Substitutions in a minibinder against limonene-1,2-epoxide hydrolase

The target is limonene-1,2-epoxide hydrolase from Pseudomonadota.

Target sequence: MSLIEAFNANDLDAITDHFTDTSVYHNIPMEAVTGAAAIREALNGFLGMSTAIDWVLVHIAEGEDGAVLTERVDRFEINGKWLELPVMGTFEVSGGKIQAWRDYFDLNQFQSQLA

Starting binder sequence: GDFKGMTKEEIKEAIKKVIKKVLKKAKKLKKKTDDDKDKKFLSKAEKQAKHFKKVADNPEVREYILMFLLMLLKILNNDFQ

Folding the sequences together gives this model.
Amino acid sequence: MSLIEAFNANDLDAITDHFTDTSVYHNIPMEAVTGAAAIREALNGFLGMSTAIDWVLVHIAEGEDGAVLTERVDRFEINGKWLELPVMGTFEVSGGKIQAWRDYFDLNQFQSQLA
Amino acid sequence: GDFKGMTKEEIKEAIKKVIKKVLKKAKKLKKKTDDDKDKKFLSKAEKQAKHFKKVADNPEVREYILMFLLMLLKILNNDFQ
Repeated sequence: MSLIEAFNANDLDAITDHFTDTSVYHNIPMEAVTGAAAIREALNGFLGMSTAIDWVLVHIAEGEDGAVLTERVDRFEINGKWLELPVMGTFEVSGGKIQAWRDYFDLNQFQSQLA
Repeated sequence: GDFKGMTKEEIKEAIKKVIKKVLKKAKKLKKKTDDDKDKKFLSKAEKQAKHFKKVADNPEVREYILMFLLMLLKILNNDFQ
């Protein structure tokens, strides 16, 4: 199951299986998070209160070094309201696991949707 | 929230305060509503806030925890009848 498929299934266990204890997940406006257990907790905040997840892949490319570059719109339904986050994300994959994941986005744009 | 202006100690204290507000507000709203969807959401919010209380000692996830708690509190304050 791909990472996006695991998110769209709202399957935190399947998502967590993509990481190791040395993986780094970095939402650039926030602190970097190291290790599958801590990454799971960071992701659980978004997923635990969501009733539907709809991550839309707009563009995908692979660099010559094997890095995967994505443009996405990450959508979450929380208490009957859809929130949307345009994201550029980079994934560094080794041994079938994500070693580094960086998401670039406007945090204030996301948070203002709740007001 | 912009957490860049807060110290690690301020974030830790803010988490404690917002957890108490979320739990208090969710319990209050749960007693007032007869809507099954509202009750389900409010119970999940309580469970989530209690879980965050248990894991808040990990400094790498504290900003995420605070952000999610503030989102929950906004939803509880703005979106319930």

All structures and outcomes here are computed predictions, and none was checked by experiment.

1. The first mutant combined F41L, F68I and K74N in the binder. Phe41 had packed against the target's Met49, Ile78 and Asn79, and Phe68 against its Gly45 and Phe46, while Lys74 grazed Gln111 and Leu114. Computed binding fell sharply, and no reliable pose emerged. Shrinking both aromatic side chains may have left the hydrophobic interface underfilled, though no substitution was isolated. The starting design remained the baseline.

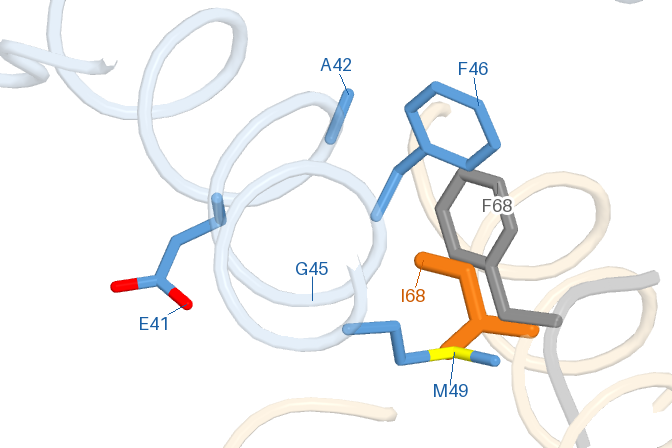
F68I near target Gly45, Phe46 and Met49, with the old side chain gray, the new one orange and target residues blue. Only one of the repeated predictions is pictured each time, with dashes for its possible hydrogen bonds; only those that persist from model to model count as bonds in the text.

2. A45L and Q48M both lay in the binder's second helix. Ala45 had only brushed target Met49, whereas Gln48 leaned on it and hydrogen-bonded to the backbone of target Asn44. The modelled interface improved, making this mutant the baseline. Met48 lay across the target's Gly45, Gly48 and Met49, while Leu45 found no stable contact. Glycines leave a helix surface open, so a flexible nonpolar side chain may have covered it better than an amide.

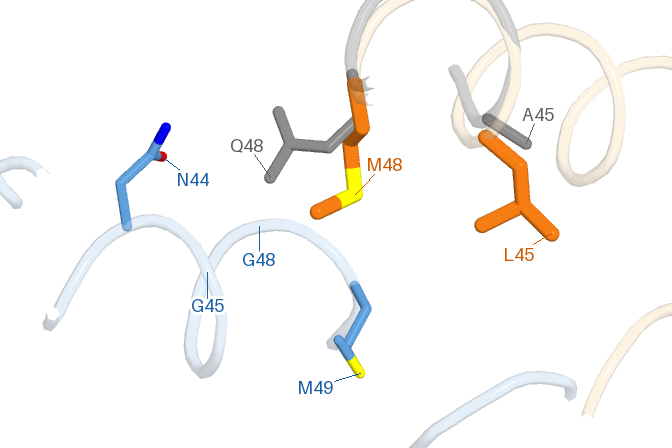
Q48M and A45L beside target Asn44, Gly45, Gly48 and Met49.

3. E13K, D36K and D57N replaced acidic residues in the binder's first two helices, none in steady contact with the target. The score was essentially unchanged, and the baseline stayed. The new residues also kept clear of the target, suggesting that charge at these sites mattered little.

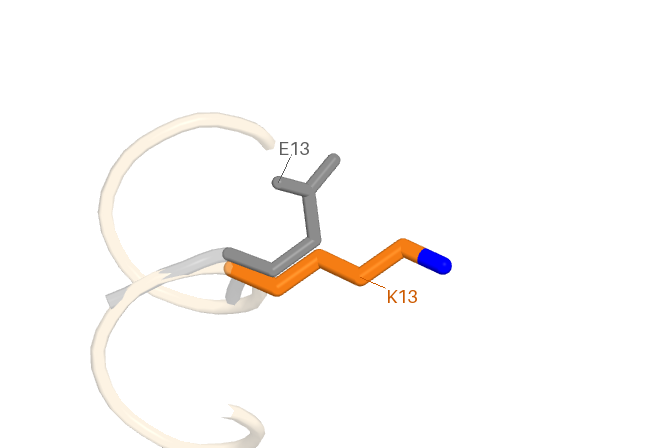
E13K, with no target residue close enough to draw.

4. E60D, M67W and L72F altered the binder's third helix. Glu60 had hydrogen-bonded to the target's Thr34 backbone and touched Ala38, Met67 had rested on its Met30 and Phe46, and Leu72 on its Met49. Computed binding held level, so none was kept. Trp67 additionally reached target Leu107, Phe110 and Gln111, hydrogen-bonding to the last, and Phe72 stayed on Met49. However, the shorter Asp60 lost its hydrogen bond, and binder Met48 slipped off Gly45 and Met49. Gains and losses may have cancelled.

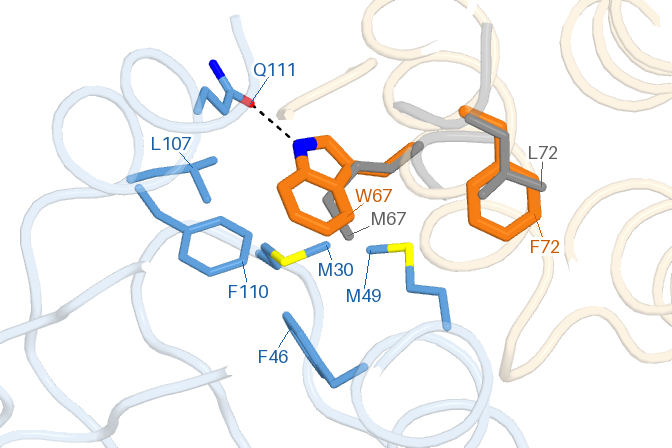
M67W and L72F among target Met30, Phe46, Met49, Leu107, Phe110 and Gln111.

5. Next came M48I, F52L and Y64V. Binder Met48 had covered target Gly45, Gly48 and Met49, and Phe52 had skimmed Gly45. Tyr64 had hydrogen-bonded to target Asn27 while packing against Met30, Val33 and Ala42. This mutant underperformed badly in silico and could not be placed with confidence. Valine has neither tyrosine's reach nor its polar tip, a plausible cause, although the other substitutions could have contributed.

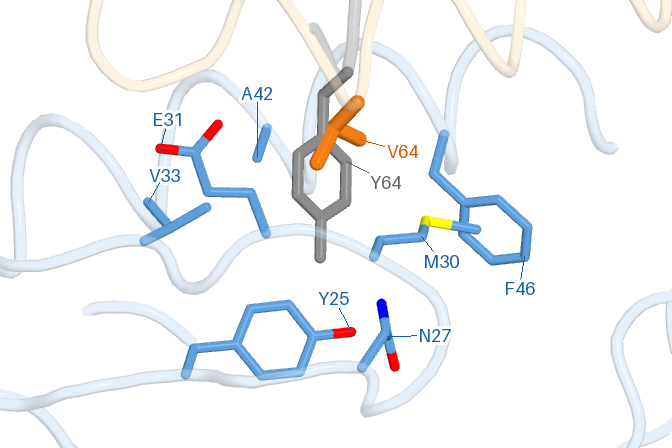
Y64V near target Asn27, Met30, Val33 and Ala42.

6. E60S and Y64H changed the binder residues that hydrogen-bonded to the target's Thr34 backbone and to Asn27, respectively. The result was on a par with the baseline, which was retained. His64 preserved the Asn27 bond and the packing on Met30 and Ala42, though not on Val33, and Ser60 made only glancing contacts. A smaller polar ring apparently sufficed, and the Thr34 bond looked dispensable.

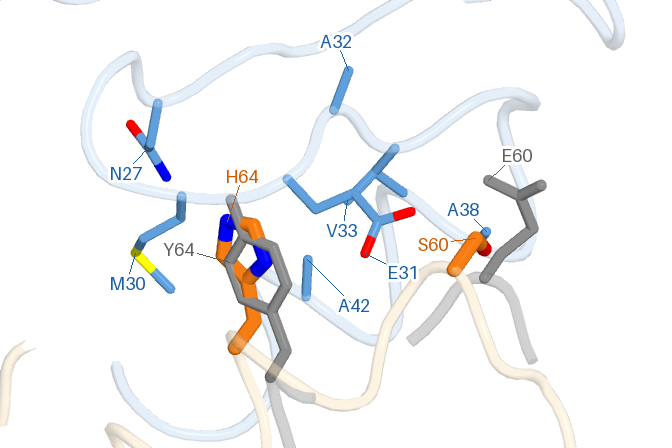
Y64H and E60S with target Asn27, Met30, Val33, Ala38 and Ala42.

7. E60I replaced the binder glutamate beside target Thr34 and Ala38, and F80I the phenylalanine near the binder's C-terminus that lay against target Asn79. The mutant was far inferior by the score. Ile60 kept only the Ala38 contact, and Ile80 scarcely reached Asn79. Since aspartate and serine had given up the Thr34 bond without a net penalty, the likelier causes were loss of the Phe80 ring or a branched nonpolar residue at position 60.

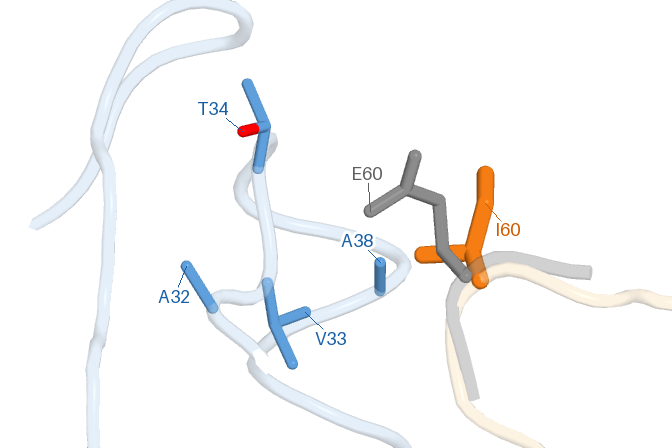
E60I beside target Ala32, Val33, Thr34 and Ala38.

8. E60F and Y64W put larger aromatics in place of binder Glu60, next to target Thr34, and Tyr64, the partner of target Asn27. The modelled interface deteriorated severely, leaving no trustworthy pose. Two bulky rings a helical turn apart may have crowded the surface around target Met30, Val33 and Ala38.

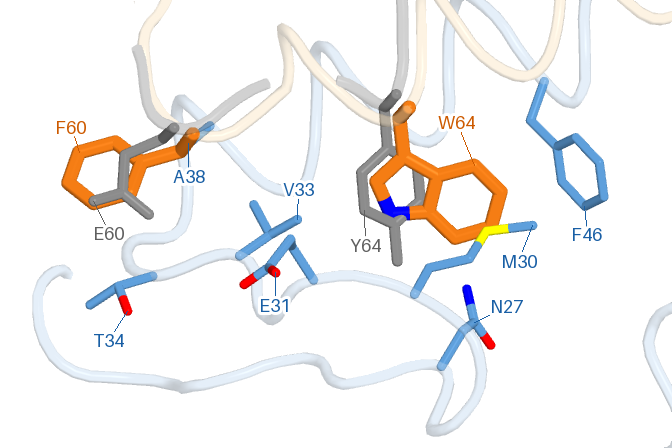
Y64W and E60F near target Asn27, Met30, Val33, Thr34 and Ala38.

9. This mutant carried F41L, K44R and F80Y. Binder Phe41 and Phe80 had both rested on target Asn79, while Lys44 hydrogen-bonded to the target's Gly48 backbone and packed along Met49. Computed binding went down steeply. Leu41 and Arg44 only grazed the target, and Tyr80 had no lasting contact. Although each substitution was chemically conservative, together they seemed to loosen this edge of the interface.

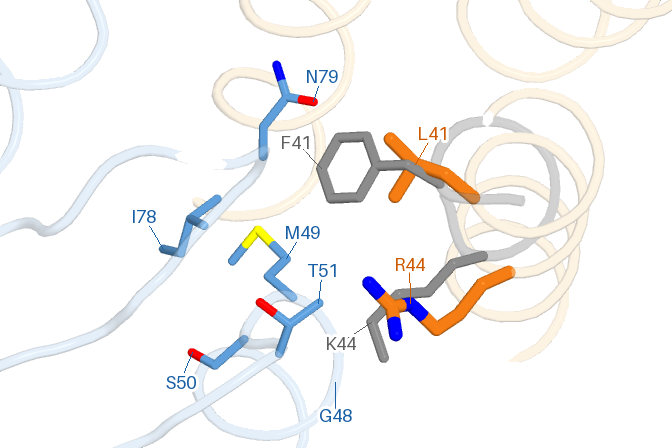
K44R and F41L near target Gly48, Met49, Ile78 and Asn79.

10. V61W and Y64V redistributed bulk along the binder's third helix, where Val61 had sat against target Ala38 and Glu41, and Tyr64 had reached Asn27. The mutant fell far below the baseline in silico, with no dependable pose. Tryptophan probably needed more room than the target helix allowed and could not stand in for the missing tyrosine.

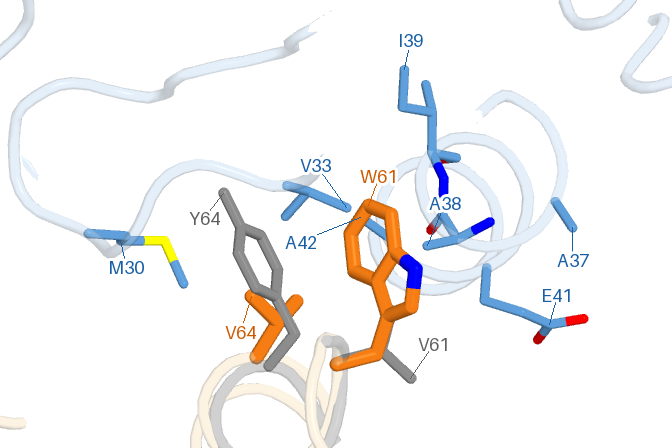
Y64V and V61W overlaid on the baseline's pose, near target Met30, Val33, Ala38, Glu41 and Ala42.

11. K44V, E60D and L72P came together. Binder Lys44 and Leu72 had both touched target Met49, and Lys44 and Glu60 had bonded to the target's backbone at Gly48 and Thr34. Computed binding dropped heavily, and the pose became uncertain. Asp60 had been tolerated earlier, so suspicion fell on proline, which disrupts helical hydrogen bonding, and on valine, which cannot supply lysine's bond.

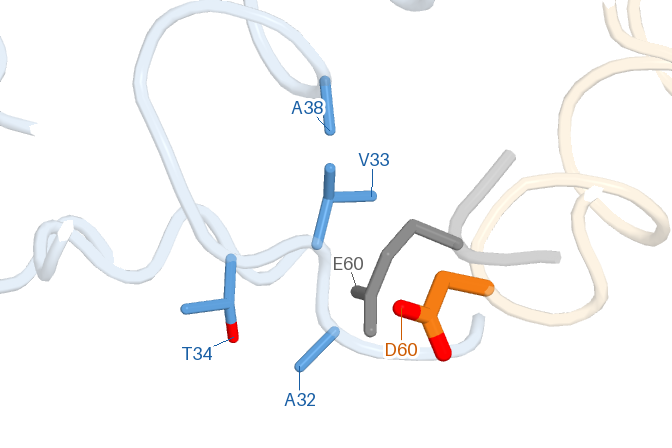
E60D beside target Ala32, Val33, Thr34 and Ala38.

12. E63Y removed a binder carboxylate close to the like-charged target Glu31, and Y64V replaced the neighboring ring that bonded to target Asn27. By the score this mutant was much inferior, and it had no convincing pose. Any relief of repulsion was apparently outweighed. Every mutant carrying Val64 had fared this way, which implicated it, although it was never tested alone.

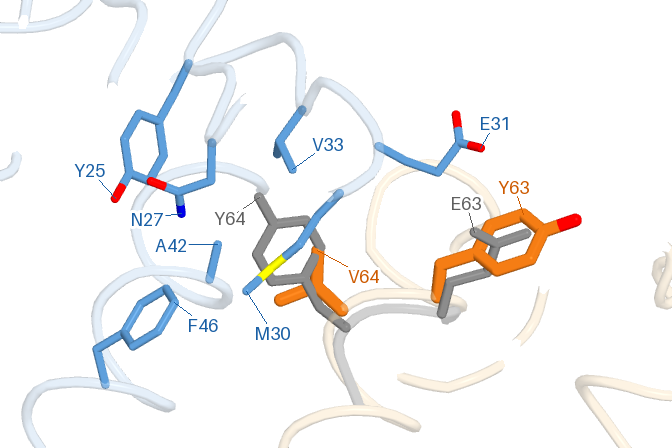
Y64V and E63Y near target Asn27, Met30, Glu31 and Val33.

13. G5N changed a binder loop residue with no steady target contact, and M71T shortened a third-helix side chain that had packed on target Met49, Phe110 and Leu114. The mutant underperformed in silico and was dropped. Thr71 retained Met49 and Leu114 but lost Phe110, while Asn5 stayed off the target. Uncovering Phe110 was a plausible cost, though an indirect effect of replacing the glycine remained possible.

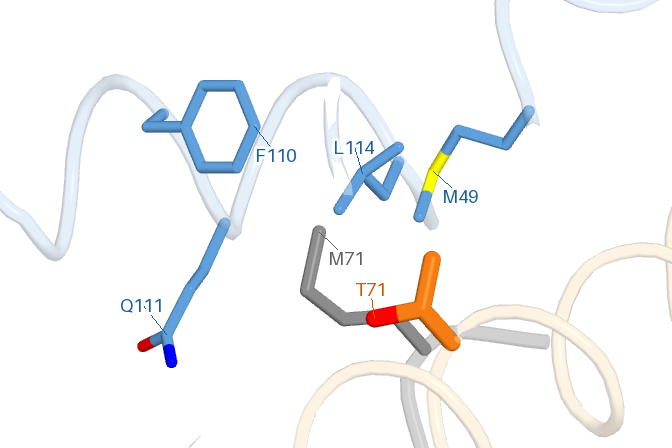
M71T near target Met49, Phe110, Gln111 and Leu114.

14. Y64H, M67L and M71T ran along one face of the binder's third helix. Tyr64 had bonded to target Asn27, Met67 had contacted Met30 and Phe46, and Met71 had contacted Met49, Phe110 and Leu114. Computed binding went up, and this became the baseline. His64 kept the Asn27 bond, and Thr71 settled on Phe46 and Leu114. Leu67 held Met30 and Phe46 while adding Leu107, Phe110 and Gln111. It may have covered Phe110 in place of Met71, making threonine affordable this time. Trp67 had reached the same residues without a net gain, however, so the credit belonged to the combination.

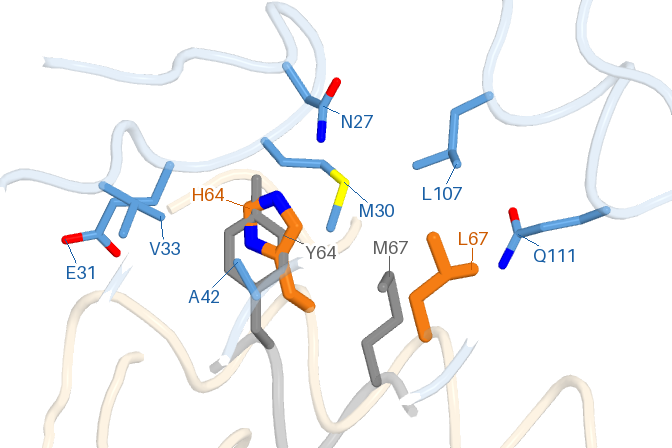
Y64H and M67L among target Asn27, Met30, Ala42, Leu107 and Gln111.

15. K4F, in the binder's N-terminal loop, and N77E, late in its third helix, replaced residues with no consistent target contact. The modelled interface neither improved nor deteriorated, and neither substitution was adopted. Phe4 and Glu77 did not engage the target either, which likely explained the tie.

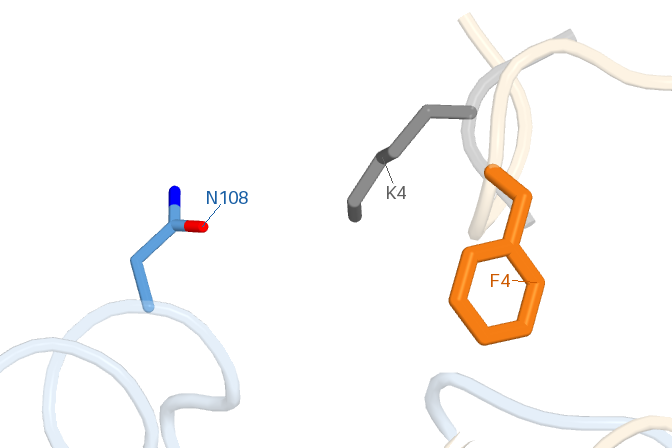
K4F with target Asn108.

16. K4F, again at a noncontacting site, was paired with E63Q. Binder Glu63 had touched target Met30 and hydrogen-bonded to the backbone of Glu31, close to that residue's negative charge. Computed binding barely moved, so the baseline stood. Gln63 kept both interactions and also packed against Glu31, while Phe4 still made no steady contact. The like-charge pairing had apparently cost little.

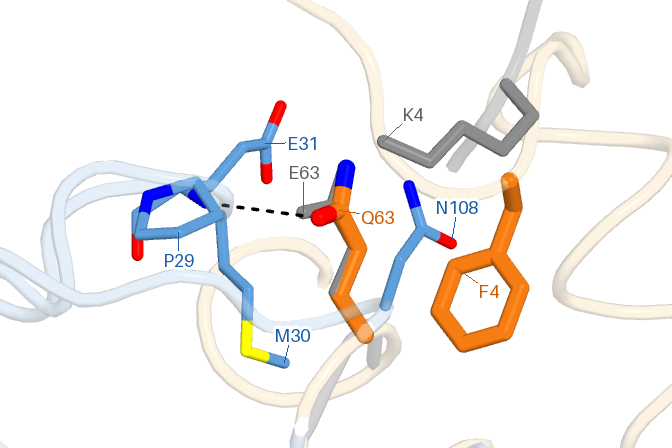
E63Q and K4F near target Pro29, Met30, Glu31 and Asn108.

The best design overall was mutant 14, carrying A45L, Q48M, Y64H, M67L and M71T. It far outperformed the starting binder in silico and had a confidently predicted interface.

Final binder sequence: GDFKGMTKEEIKEAIKKVIKKVLKKAKKLKKKTDDDKDKKFLSKLEKMAKHFKKVADNPEVREHILLFLLTLLKILNNDFQ

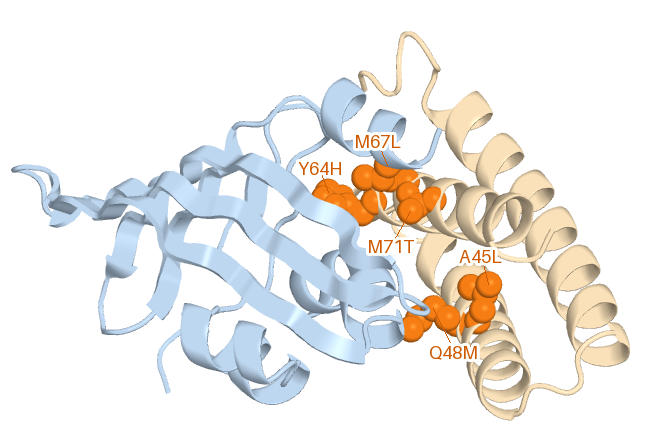
The final complex, with the target pale blue, the binder pale orange and the substituted side chains as orange spheres.

For this target, the predictions favor broad nonpolar coverage with a few polar anchors, bearing in mind that every substitution was tested alongside others. Binder position 64 suits a ring that can hydrogen-bond to target Asn27, either tyrosine or histidine. Leu67, paired with Thr71, covers the target's hydrophobic patch of Met30, Phe46, Leu107, Phe110 and Leu114. Binder Met48, Leu45 and Phe68 supply nonpolar packing along the target helix bearing Gly45, Gly48 and Met49. At the edge, the models favor keeping binder Phe41 and Phe80 against target Asn79, and Lys44 on the target's Gly48 backbone.

Binder position 60 tolerates glutamate, aspartate or serine, and position 63 glutamate or glutamine. The predictions argue against valine or tryptophan at 64, bulky nonpolar residues at 60 or 61, proline within the third helix, and shortening Met71 without other cover for target Phe110. Changing charges away from the interface brought no predicted benefit.